Interviewer: The target is an HTH IS408-type domain-containing protein from Bacillota, possibly just one domain of it, and the binder is an antibody Fv.

The target sequence is: MTKYREILRLHSLGFTQRNIMQSCGVAQKTVVRVLRRANELTITWPLDETITDAVLEGMMFPKADKDISTKRKPDFVYIHKELLKK

The starting heavy and light chains are: VH: QVQLKESGPDLVQPSQTLSLTCTVSGFSHTKYLDHWVRQPPGKGLEWVGTLFLQDFTVYNSALKSRLSISRDTSKNQVFLKLSSLETEDTAMYYCTRSEVHYGDVRGLEYWGQGTSVTVSS VL: DIQMTQTTSSLSASLGDRVTFSCRASQDISDDLNWYQQKPDGTVKLLIFYASKLHSGVPSRFSGSGSGTDYSLTIANLEQEDFATYFCQQIFSVLLTFGSGTKLEIK

Predicted structure:
């Protein structure tokens, strides 16, 4: 499982993408992809402890099938709003 | 014009604590890292430590146990405290600042003129 | 810690010369290599970042090159103001390290 929380935490401290990739053991393109996606969803550190790496993966990179109706897609607007609540 | 200026005592005794202040003016970027760098007489530059965002710090391993770097953003000041001084801590001390650009830091972009500190009995 | 080696402690050159400074890292630093100039009065300026990019206001006679572990700074057509000490620095690690410096002196 990608260390989404740690990527976001280190970025919030001002660490470079290279510092983050070394610390989290991921490719630079993964760090860029995660940070870009988090910015699109306004996901910022700090995060409540219930927002696990698994939750973040589902929010940022959903496994949506384009043939599946919208009724089967996660409500990313709702999930996003819950993350913004303090 | 961005200006960094170090201030503090020029002569201190062994075992005392060095306290330096870096005063920053003319800086408009909202995200930045602050660094301290020192240079013993006749020697090269040595990184002392970095103050990251949210006051997170990373220190030179050799100095970590004696070192504290902090800031007061309301006064635009950065501080260095180095305890249990030794004569080997004699050096020119510089404060420096880096801009942070979306997880990108180019280097030590802004430098003070330096302040000379002598540790001698 | 990543060690930065500048084997040459001093170089002598004349106005108008071309000089090259060398810097070696103890591991691959992926072009996260900076060059700084320290004038005799102690003032320090960033010259080159990311191995080859000129910092704002730096004359085009300065250039950086290299990759992996081996990096170089070149000054073409030396001017009086270029006689100074040059330090390389890696920013690949959060633990920053400088080379020992190479002093450029008038021949």
């Amino acid at each position: 499982m990608t260390k989404y929380r740690e990527i976001l935490r280190l970025h919030s401290l001002g660490f470079t993408q290279r510092n983050i990739m070394q610390s989290c053991g991921v490719a630079q393109k993964t760090v860029v992809r995660v940070l870009r996606r988090a910015n699109e969803l306004t996901i910022t550190w700090p995060l409540d402890e219930t927002i696990t790496d698994a939750v973040l993966e589902g929010m940022m990179f959903p496994k949506a099938d384009k043939d599946i109706s919208t009724k089967r897609k996660p409500d990313f607007v709702y999930i996003h709003k819950e993350l913004l609540k303090k | 014009q961005v200006q960094l200026k170090e201030s503090g005592p020029d002569l201190v005794q062994p075992s005392q604590t060095l306290s330096l202040t870096c005063t920053v003016s003319g800086f408009s970027h909202t995200k930045y890292l602050d660094h301290w760098v020192r240079q013993p007489p006749g020697k090269g530059l040595e990184w002392v430590g970095t103050l990251f965002l949210q006051d997170f710090t990373v220190y030179n391993s050799a100095l970590k146990s004696r070192l504290s770097i902090s800031r007061d953003t309301s006064k635009n000041q950065v501080f260095l405290k180095l305890s249990s001084l030794e004569t080997e801590d004699t050096a020119m001390y510089y404060c420096t600042r880096s801009e942070v650009h979306y997880g990108d830091v180019r280097g030590l972009e802004y430098w003070g003129q330096g302040t000379s500190v002598t540790v001698s009995s | 810690d990543i060690q930065m080696t500048q084997t040459t402690s001093s170089l002598s050159a004349s106005l108008g010369d071309r000089v090259t400074f060398s810097c070696r890292a103890s591991q691959d630093i992926s072009d996260d290599l900076n060059w700084y100039q320290q004038k005799p009065d102690g003032t320090v300026k960033l010259l080159i970042f990311y191995a080859s990019k000129l910092h704002s206001g730096v004359p085009s006679r300065f250039s950086g090159s290299g990759s992996g572990t081996d990096y170089s700074l070149t000054i073409a057509n030396l001017e009086q103001e270029d006689f100074a000490t040059y330090f390389c620095q890696q920013i690949f690690s959060v633990l920053l390290t400088f080379g020992s410096g190479t002093k450029l002196e008038i021949k």

Where is the site?

Designer: It covers the target's Gly14, Phe15 and Thr16 loop and the flanking helices, including Leu13, Gln17, Arg18 and Asn19. Antibody numbering runs sequentially along each chain. All structures and binding effects here are predicted, not measured.

Interviewer: Is there any binding benefit from aspartate in place of heavy Leu53, with phenylalanine in place of light Ser30?

Designer: None, the pair is a predicted liability. Leu53 lies against the target's Leu13 and Gly14, and Ser30's backbone hydrogen-bonds to its Arg18. The variant has no reliable placement, so neither substitution can be singled out.

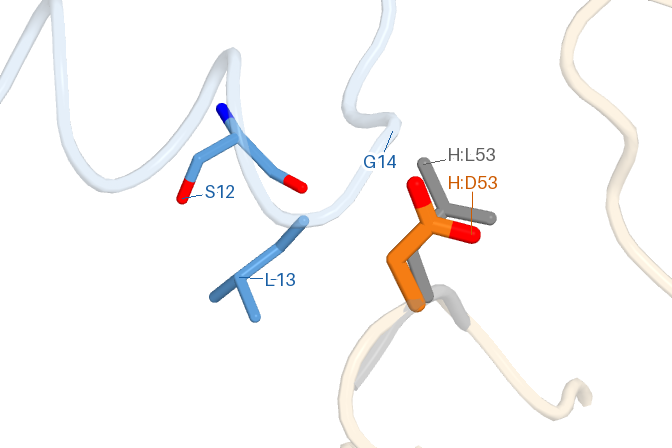
Aspartate replaces heavy Leu53 near target Ser12, Leu13 and Gly14, with the old side chain gray, the new orange and the target blue. Here and below, any dashes link polar atoms that lie close in one sampled model; the text counts only contacts that most of the models share.

Interviewer: Would glycine in place of heavy Phe52, with tyrosine in place of heavy Leu53, be a gain or a loss?

Designer: A predicted loss. These CDR-H2 neighbors together cover the target's Leu13, Gly14 and Phe15. Reshaping both may spoil that hydrophobic fit, though the variant's pose is uncertain.

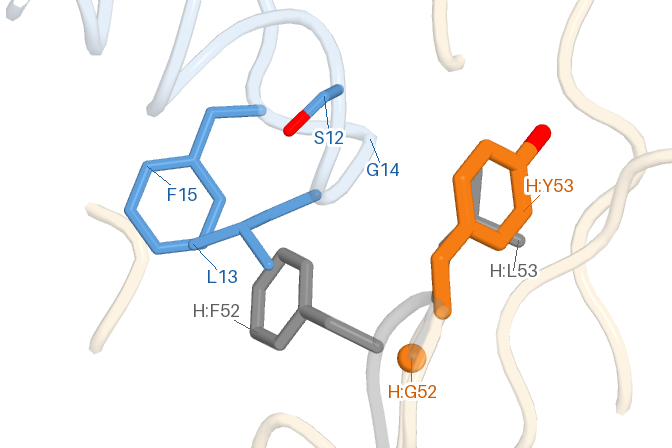
Heavy Gly52 and Tyr53, laid onto the earlier pose, appear with target Ser12, Leu13, Gly14 and Phe15.

Interviewer: Does alanine in place of heavy Val58, with arginine in place of light Ser93, push affinity up or down?

Designer: Down, by prediction. Val58 has no steady contact, and Ser93 only grazes the target's Asn19. Without a trustworthy pose, the cause stays unclear.

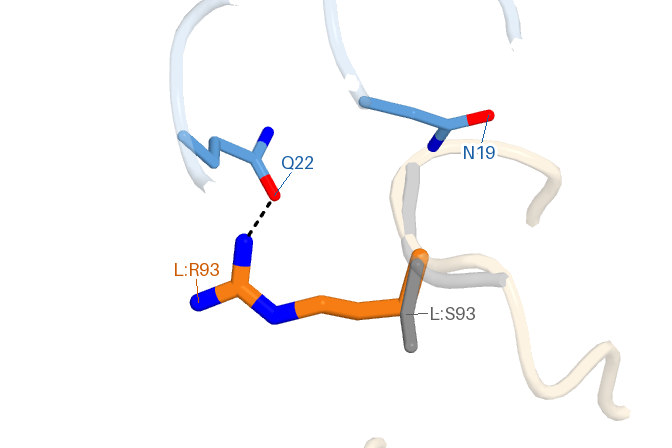
Arginine replaces light Ser93 near target Asn19 and Gln22.

Interviewer: With glutamate in place of heavy Gly103, does the binder become less sticky?

Designer: No, it's predicted to be far stickier, and becomes the current lead. This CDR-H3 position still hydrogen-bonds through its backbone to the target's Gln17. Heavy Asp104 gains a salt bridge to target Arg18 and heavy Leu33 reaches Gly14, while heavy Val105 leaves Thr16 and light Ser30 loses its hydrogen bond. Replacing flexible glycine may settle the loop, and an acid may suit this basic target.

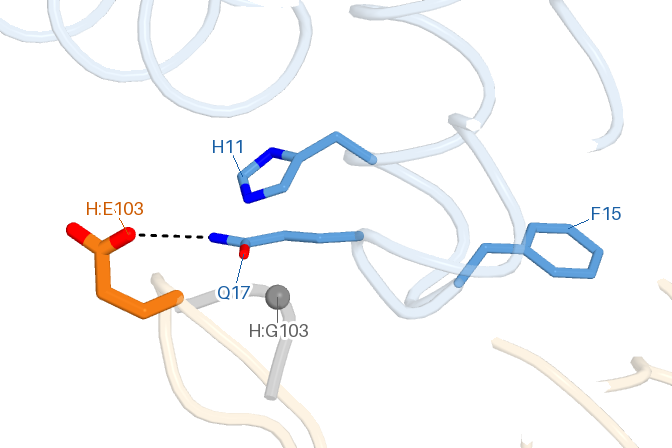
Glutamate replaces heavy Gly103 near target His11, Phe15 and Gln17.

Interviewer: Would asparagine in place of light Ser93 leave it binding any differently from the current lead?

Designer: Yes, more weakly in the model. Either residue just brushes the target's Asn19, but neighboring light Val94 loses its contact there. A larger side chain may nudge CDR-L3 aside.

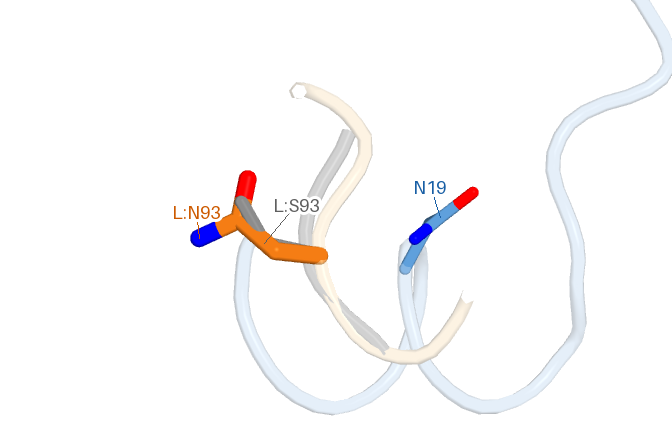
Asparagine replaces light Ser93 beside target Asn19.

Interviewer: With arginine in place of heavy Tyr102, how does the binder compare?

Designer: Its predicted binding is comparable, so the current lead stays. Tyrosine rests against the target's His11 and Asn39 and hydrogen-bonds to His11 and Leu35. Arginine only skims His11 and Asn39, suggesting those contacts contribute little.

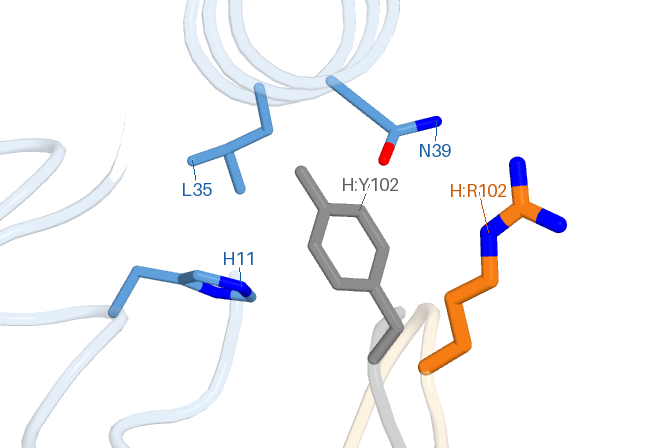
Arginine replaces heavy Tyr102 near target His11, Leu35 and Asn39.

Interviewer: Any benefit from isoleucine in place of heavy Phe52?

Designer: None, it's a large predicted liability. The ring spans the target's Leu13, Gly14 and Phe15, whereas the isoleucine variant can't be placed with confidence. Hydrophobicity alone seems insufficient; a broad, flat shape probably matters.

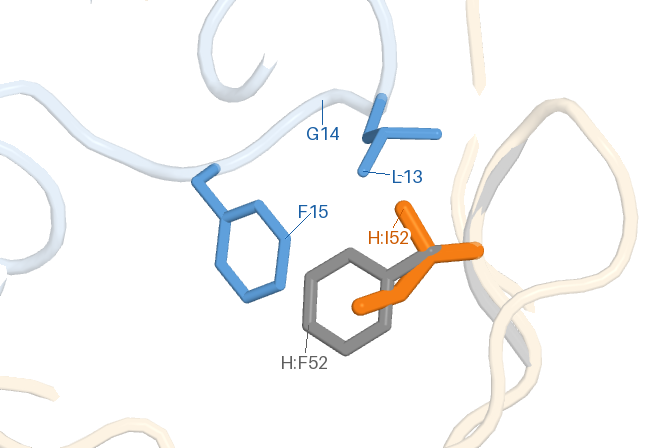
Isoleucine replaces heavy Phe52, laid onto the earlier pose beside target Leu13, Gly14 and Phe15.

Interviewer: Is glycine in place of heavy Asp104 a gain or a loss?

Designer: A large predicted loss. Aspartate touches the target's Thr16 and pairs with Arg18, while glycine merely grazes the target loop. Heavy Leu33 and Tyr102 also shed contacts, although heavy Glu103 bonds backbone to backbone with Gln17. Lost charge, a looser CDR-H3, or both could be responsible.

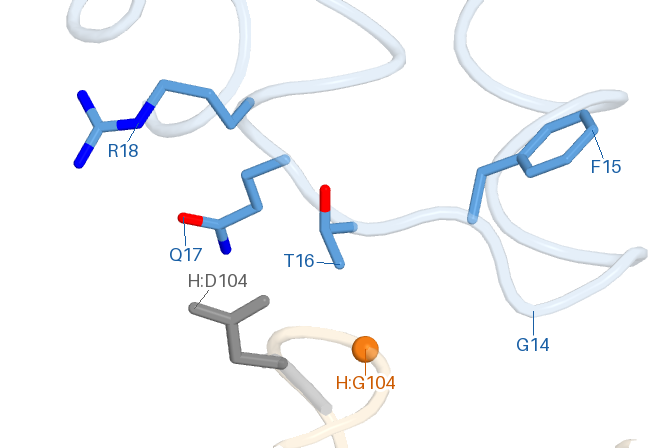
Glycine replaces heavy Asp104 near target Gly14 through Arg18.

Interviewer: Does alanine in place of heavy Phe52 move affinity up or down?

Designer: Sharply down, the prediction says. Alanine keeps the target's Phe15 but gives up Leu13 and Gly14. Heavy Tyr102 and Glu103 lose hydrogen bonds, and new contacts from heavy Val105 and light Ile91 don't compensate. Again the ring appears necessary.

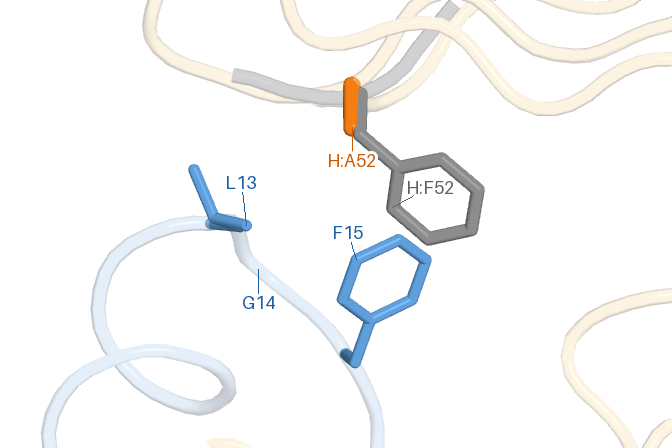
Alanine replaces heavy Phe52 beside target Leu13, Gly14 and Phe15.

Interviewer: Does histidine in place of light Ile91 make it less sticky?

Designer: Yes, less sticky as modelled. Both residues hardly reach the target's Asn19, but heavy Asp104 loses its salt bridge and heavy Leu33 leaves Gly14. The ring may crowd the neighboring loops.

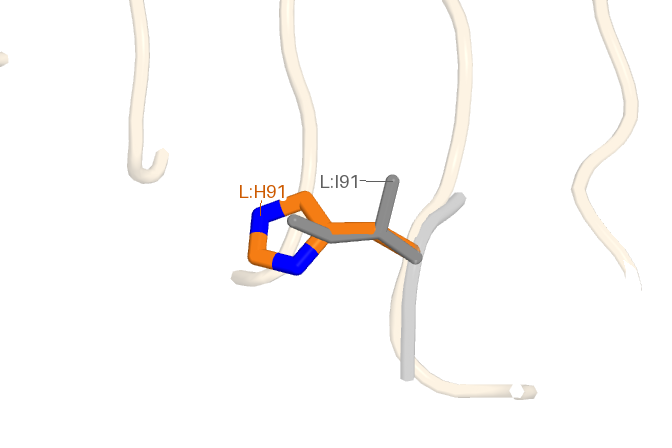
Histidine replaces light Ile91, with no target residue close enough to draw.

Interviewer: Would lysine in place of heavy Leu33 change binding?

Designer: Essentially no change is predicted, and it isn't kept. Leucine, in CDR-H1, sits against the target's Gly14; lysine only brushes Gly14 and Thr16. Light Ser30 regains its bond to Arg18, while CDR-H3 loses contacts, including the salt bridge. Those seem dispensable here.

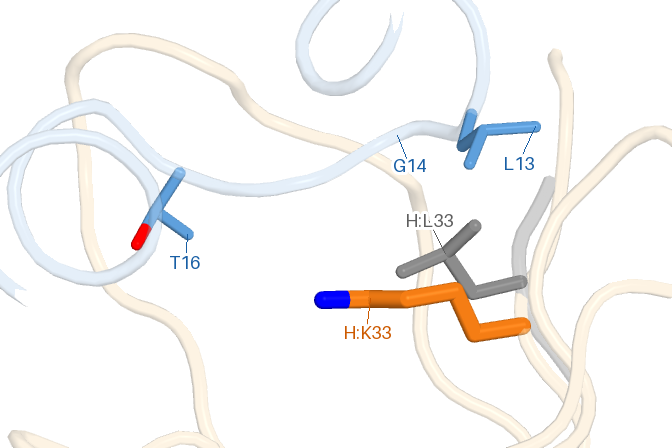
Lysine replaces heavy Leu33 near target Leu13, Gly14 and Thr16.

Interviewer: How does isoleucine in place of heavy Phe56 compare with the current lead?

Designer: It's expected to bind worse. Phenylalanine contacts the target's Leu13 and Phe15, isoleucine only Leu13. Heavy Gln54 also loses its hydrogen bonds to target Ser12, though heavy Val100 gains Gly14. The ring's reach probably steadies CDR-H2.

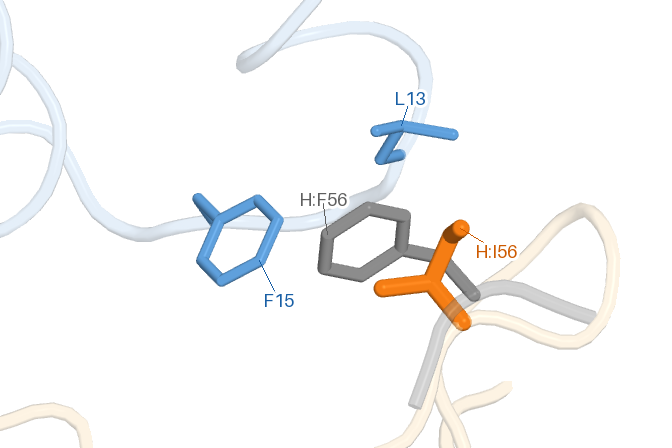
Isoleucine replaces heavy Phe56 beside target Leu13 and Phe15.

Interviewer: Is there a benefit from isoleucine in place of heavy Val100?

Designer: No, a predicted liability. Both make only glancing contact with the target's Gly14. Heavy Val105 regains Thr16, but heavy Leu33 and Tyr102 lose contacts, so the added bulk may shift CDR-H3.

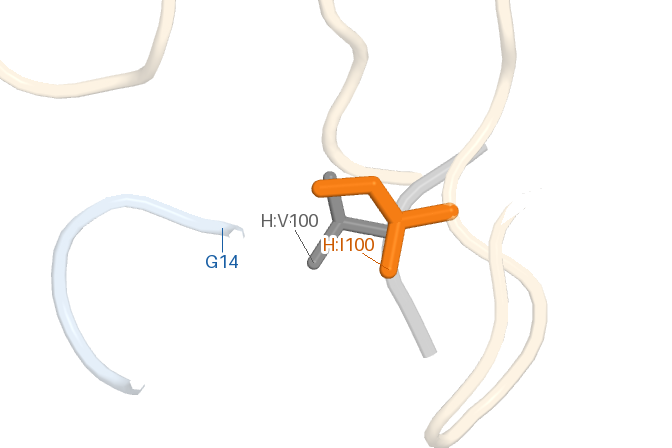
Isoleucine replaces heavy Val100 near target Gly14.

Interviewer: And isoleucine in place of light Val94, gain or loss?

Designer: A computed loss. Valine nestles against the target's Phe15 and Asn19, while isoleucine retains only Phe15. The larger side chain apparently fits less well.

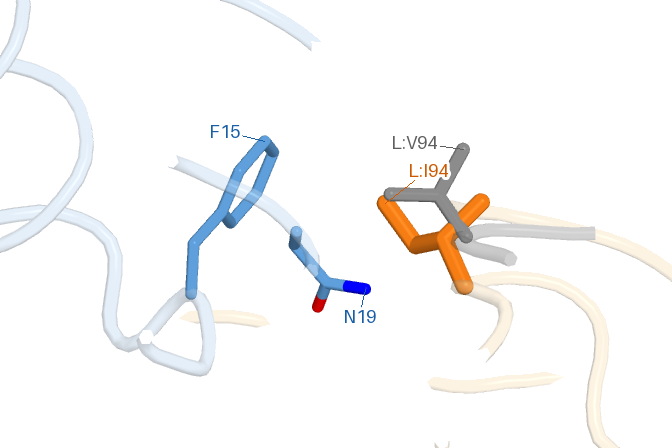
Isoleucine replaces light Val94 beside target Phe15 and Asn19.

Interviewer: Does glutamate in place of heavy Asp104, with isoleucine in place of light Phe92, push affinity up or down?

Designer: Up, by prediction, and both enter the current lead. Glu104 has no steady target contact, so the earlier salt bridge isn't essential. Ile92 keeps the target's Arg18, Met21 and the backbone bond to Asn19, but drops Gln22. Light Ile91 gains a backbone bond to Asn19 and heavy Val105 meets Thr16, while heavy Leu33 and Glu103 lose contacts. CDR-L3 may sit better, but this round can't credit either substitution alone.

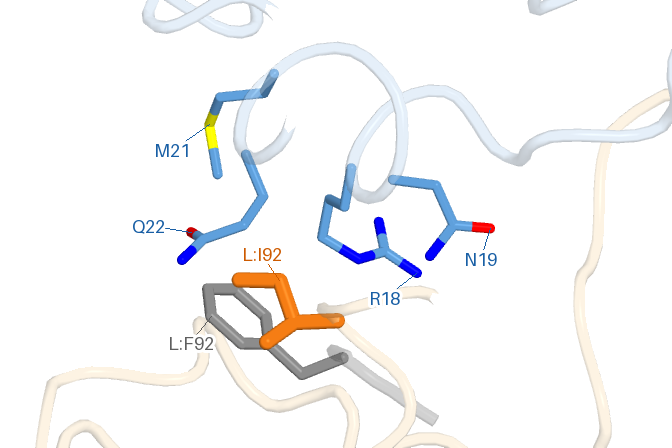
Isoleucine replaces light Phe92 near target Arg18, Asn19, Met21 and Gln22.

Interviewer: With glycine in place of light Ile91, is it less sticky?

Designer: No, it's predicted to be stickier, and this becomes the current lead. The backbone bond to the target's Asn19 needs no side chain and survives. Heavy Tyr102 gains Gly14 and a backbone bond to Gln17, which heavy Glu103 now leans on. Heavy Val105 leaves Thr16, and light Asp32 loses its salt bridge to Arg18. Given the histidine result, removing bulk may let CDR-H3 settle.

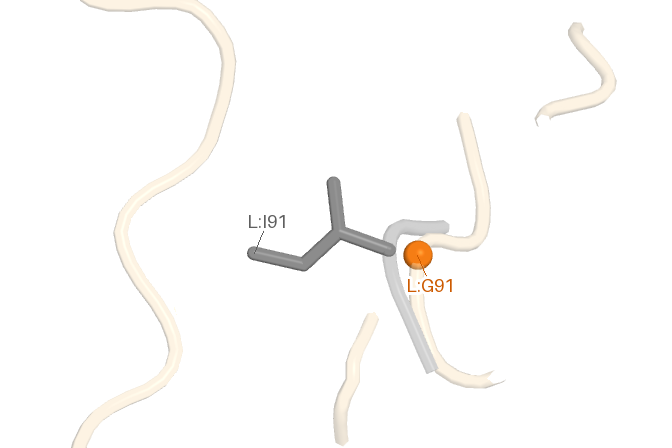
Glycine replaces light Ile91, with no target residue near enough to show.

Interviewer: Would alanine in place of light Val94 bind any differently?

Designer: Yes, more weakly in the model. Like isoleucine, it keeps the target's Phe15 but loses Asn19. Heavy Gln54 also drops a bond to Ser12, though heavy Phe52 gains Gly14. Valine's size seems the best match.

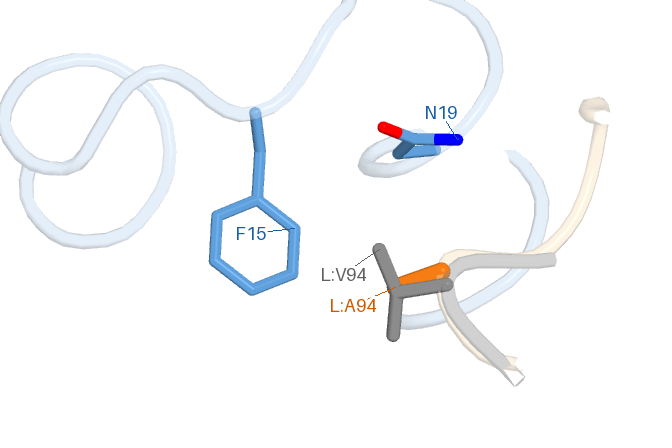
Alanine replaces light Val94 beside target Phe15 and Asn19.

Interviewer: With isoleucine in place of heavy Val105, how does it compare?

Designer: Predicted binding is worse. Valine now rests against the target's Arg18, whereas isoleucine holds no steady contact, perhaps because it can't fit the same space.

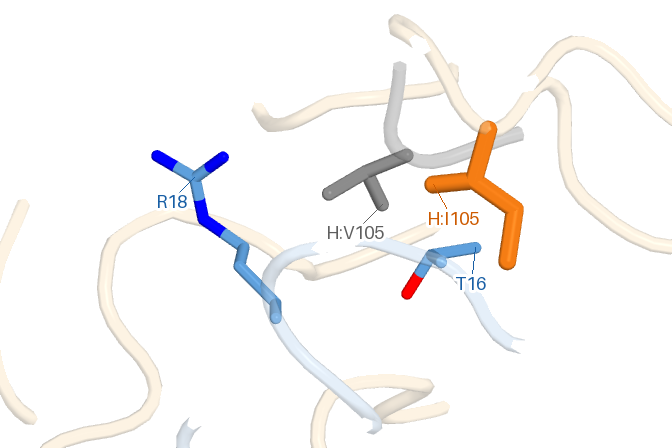
Isoleucine replaces heavy Val105 near target Thr16 and Arg18.

Interviewer: Which design comes out best overall?

Designer: The one carrying heavy Glu103 and Glu104 with light Gly91 and Ile92. It's predicted to bind far better than the start, with a confidently modelled interface.

Its sequences are: VH: QVQLKESGPDLVQPSQTLSLTCTVSGFSHTKYLDHWVRQPPGKGLEWVGTLFLQDFTVYNSALKSRLSISRDTSKNQVFLKLSSLETEDTAMYYCTRSEVHYEEVRGLEYWGQGTSVTVSS VL: DIQMTQTTSSLSASLGDRVTFSCRASQDISDDLNWYQQKPDGTVKLLIFYASKLHSGVPSRFSGSGSGTDYSLTIANLEQEDFATYFCQQGISVLLTFGSGTKLEIK

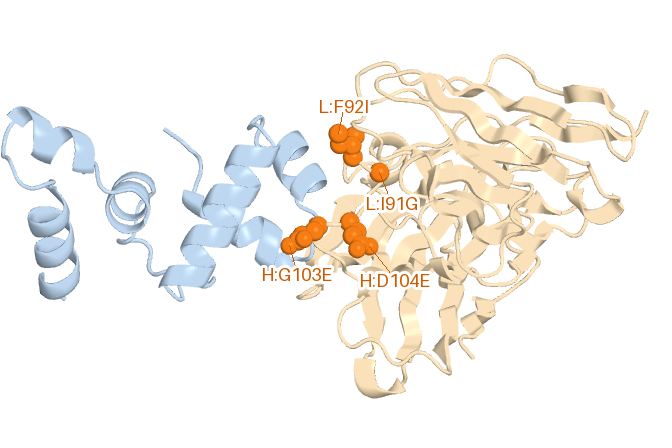
The final complex shows the target in pale blue and the binder in pale orange, with side chains that differ from the start as orange spheres.

Interviewer: What does this target want from a binder?

Designer: The predictions favor aromatic rings at heavy 52 and 56 over the target's Leu13 and Phe15, with heavy Leu53 alongside and heavy Gln54 hydrogen-bonding to Ser12. In CDR-H3 they favor acids over glycine at heavy 103 and 104, even without a lasting salt bridge, and valine at heavy 100 and 105. Heavy 33 and 102 look more tolerant.

On the light chain, they favor glycine at 91 and a hydrophobic residue at 92, both offering backbone bonds to the target's Asn19, and valine at 94 against Phe15 and Asn19. Light Ser30, Asp32 and Tyr50 help surround the target's Arg18. They argue against removing the CDR-H2 rings, enlarging light Ser93, or swapping those valines for isoleucine, where even one extra carbon lowers predicted binding.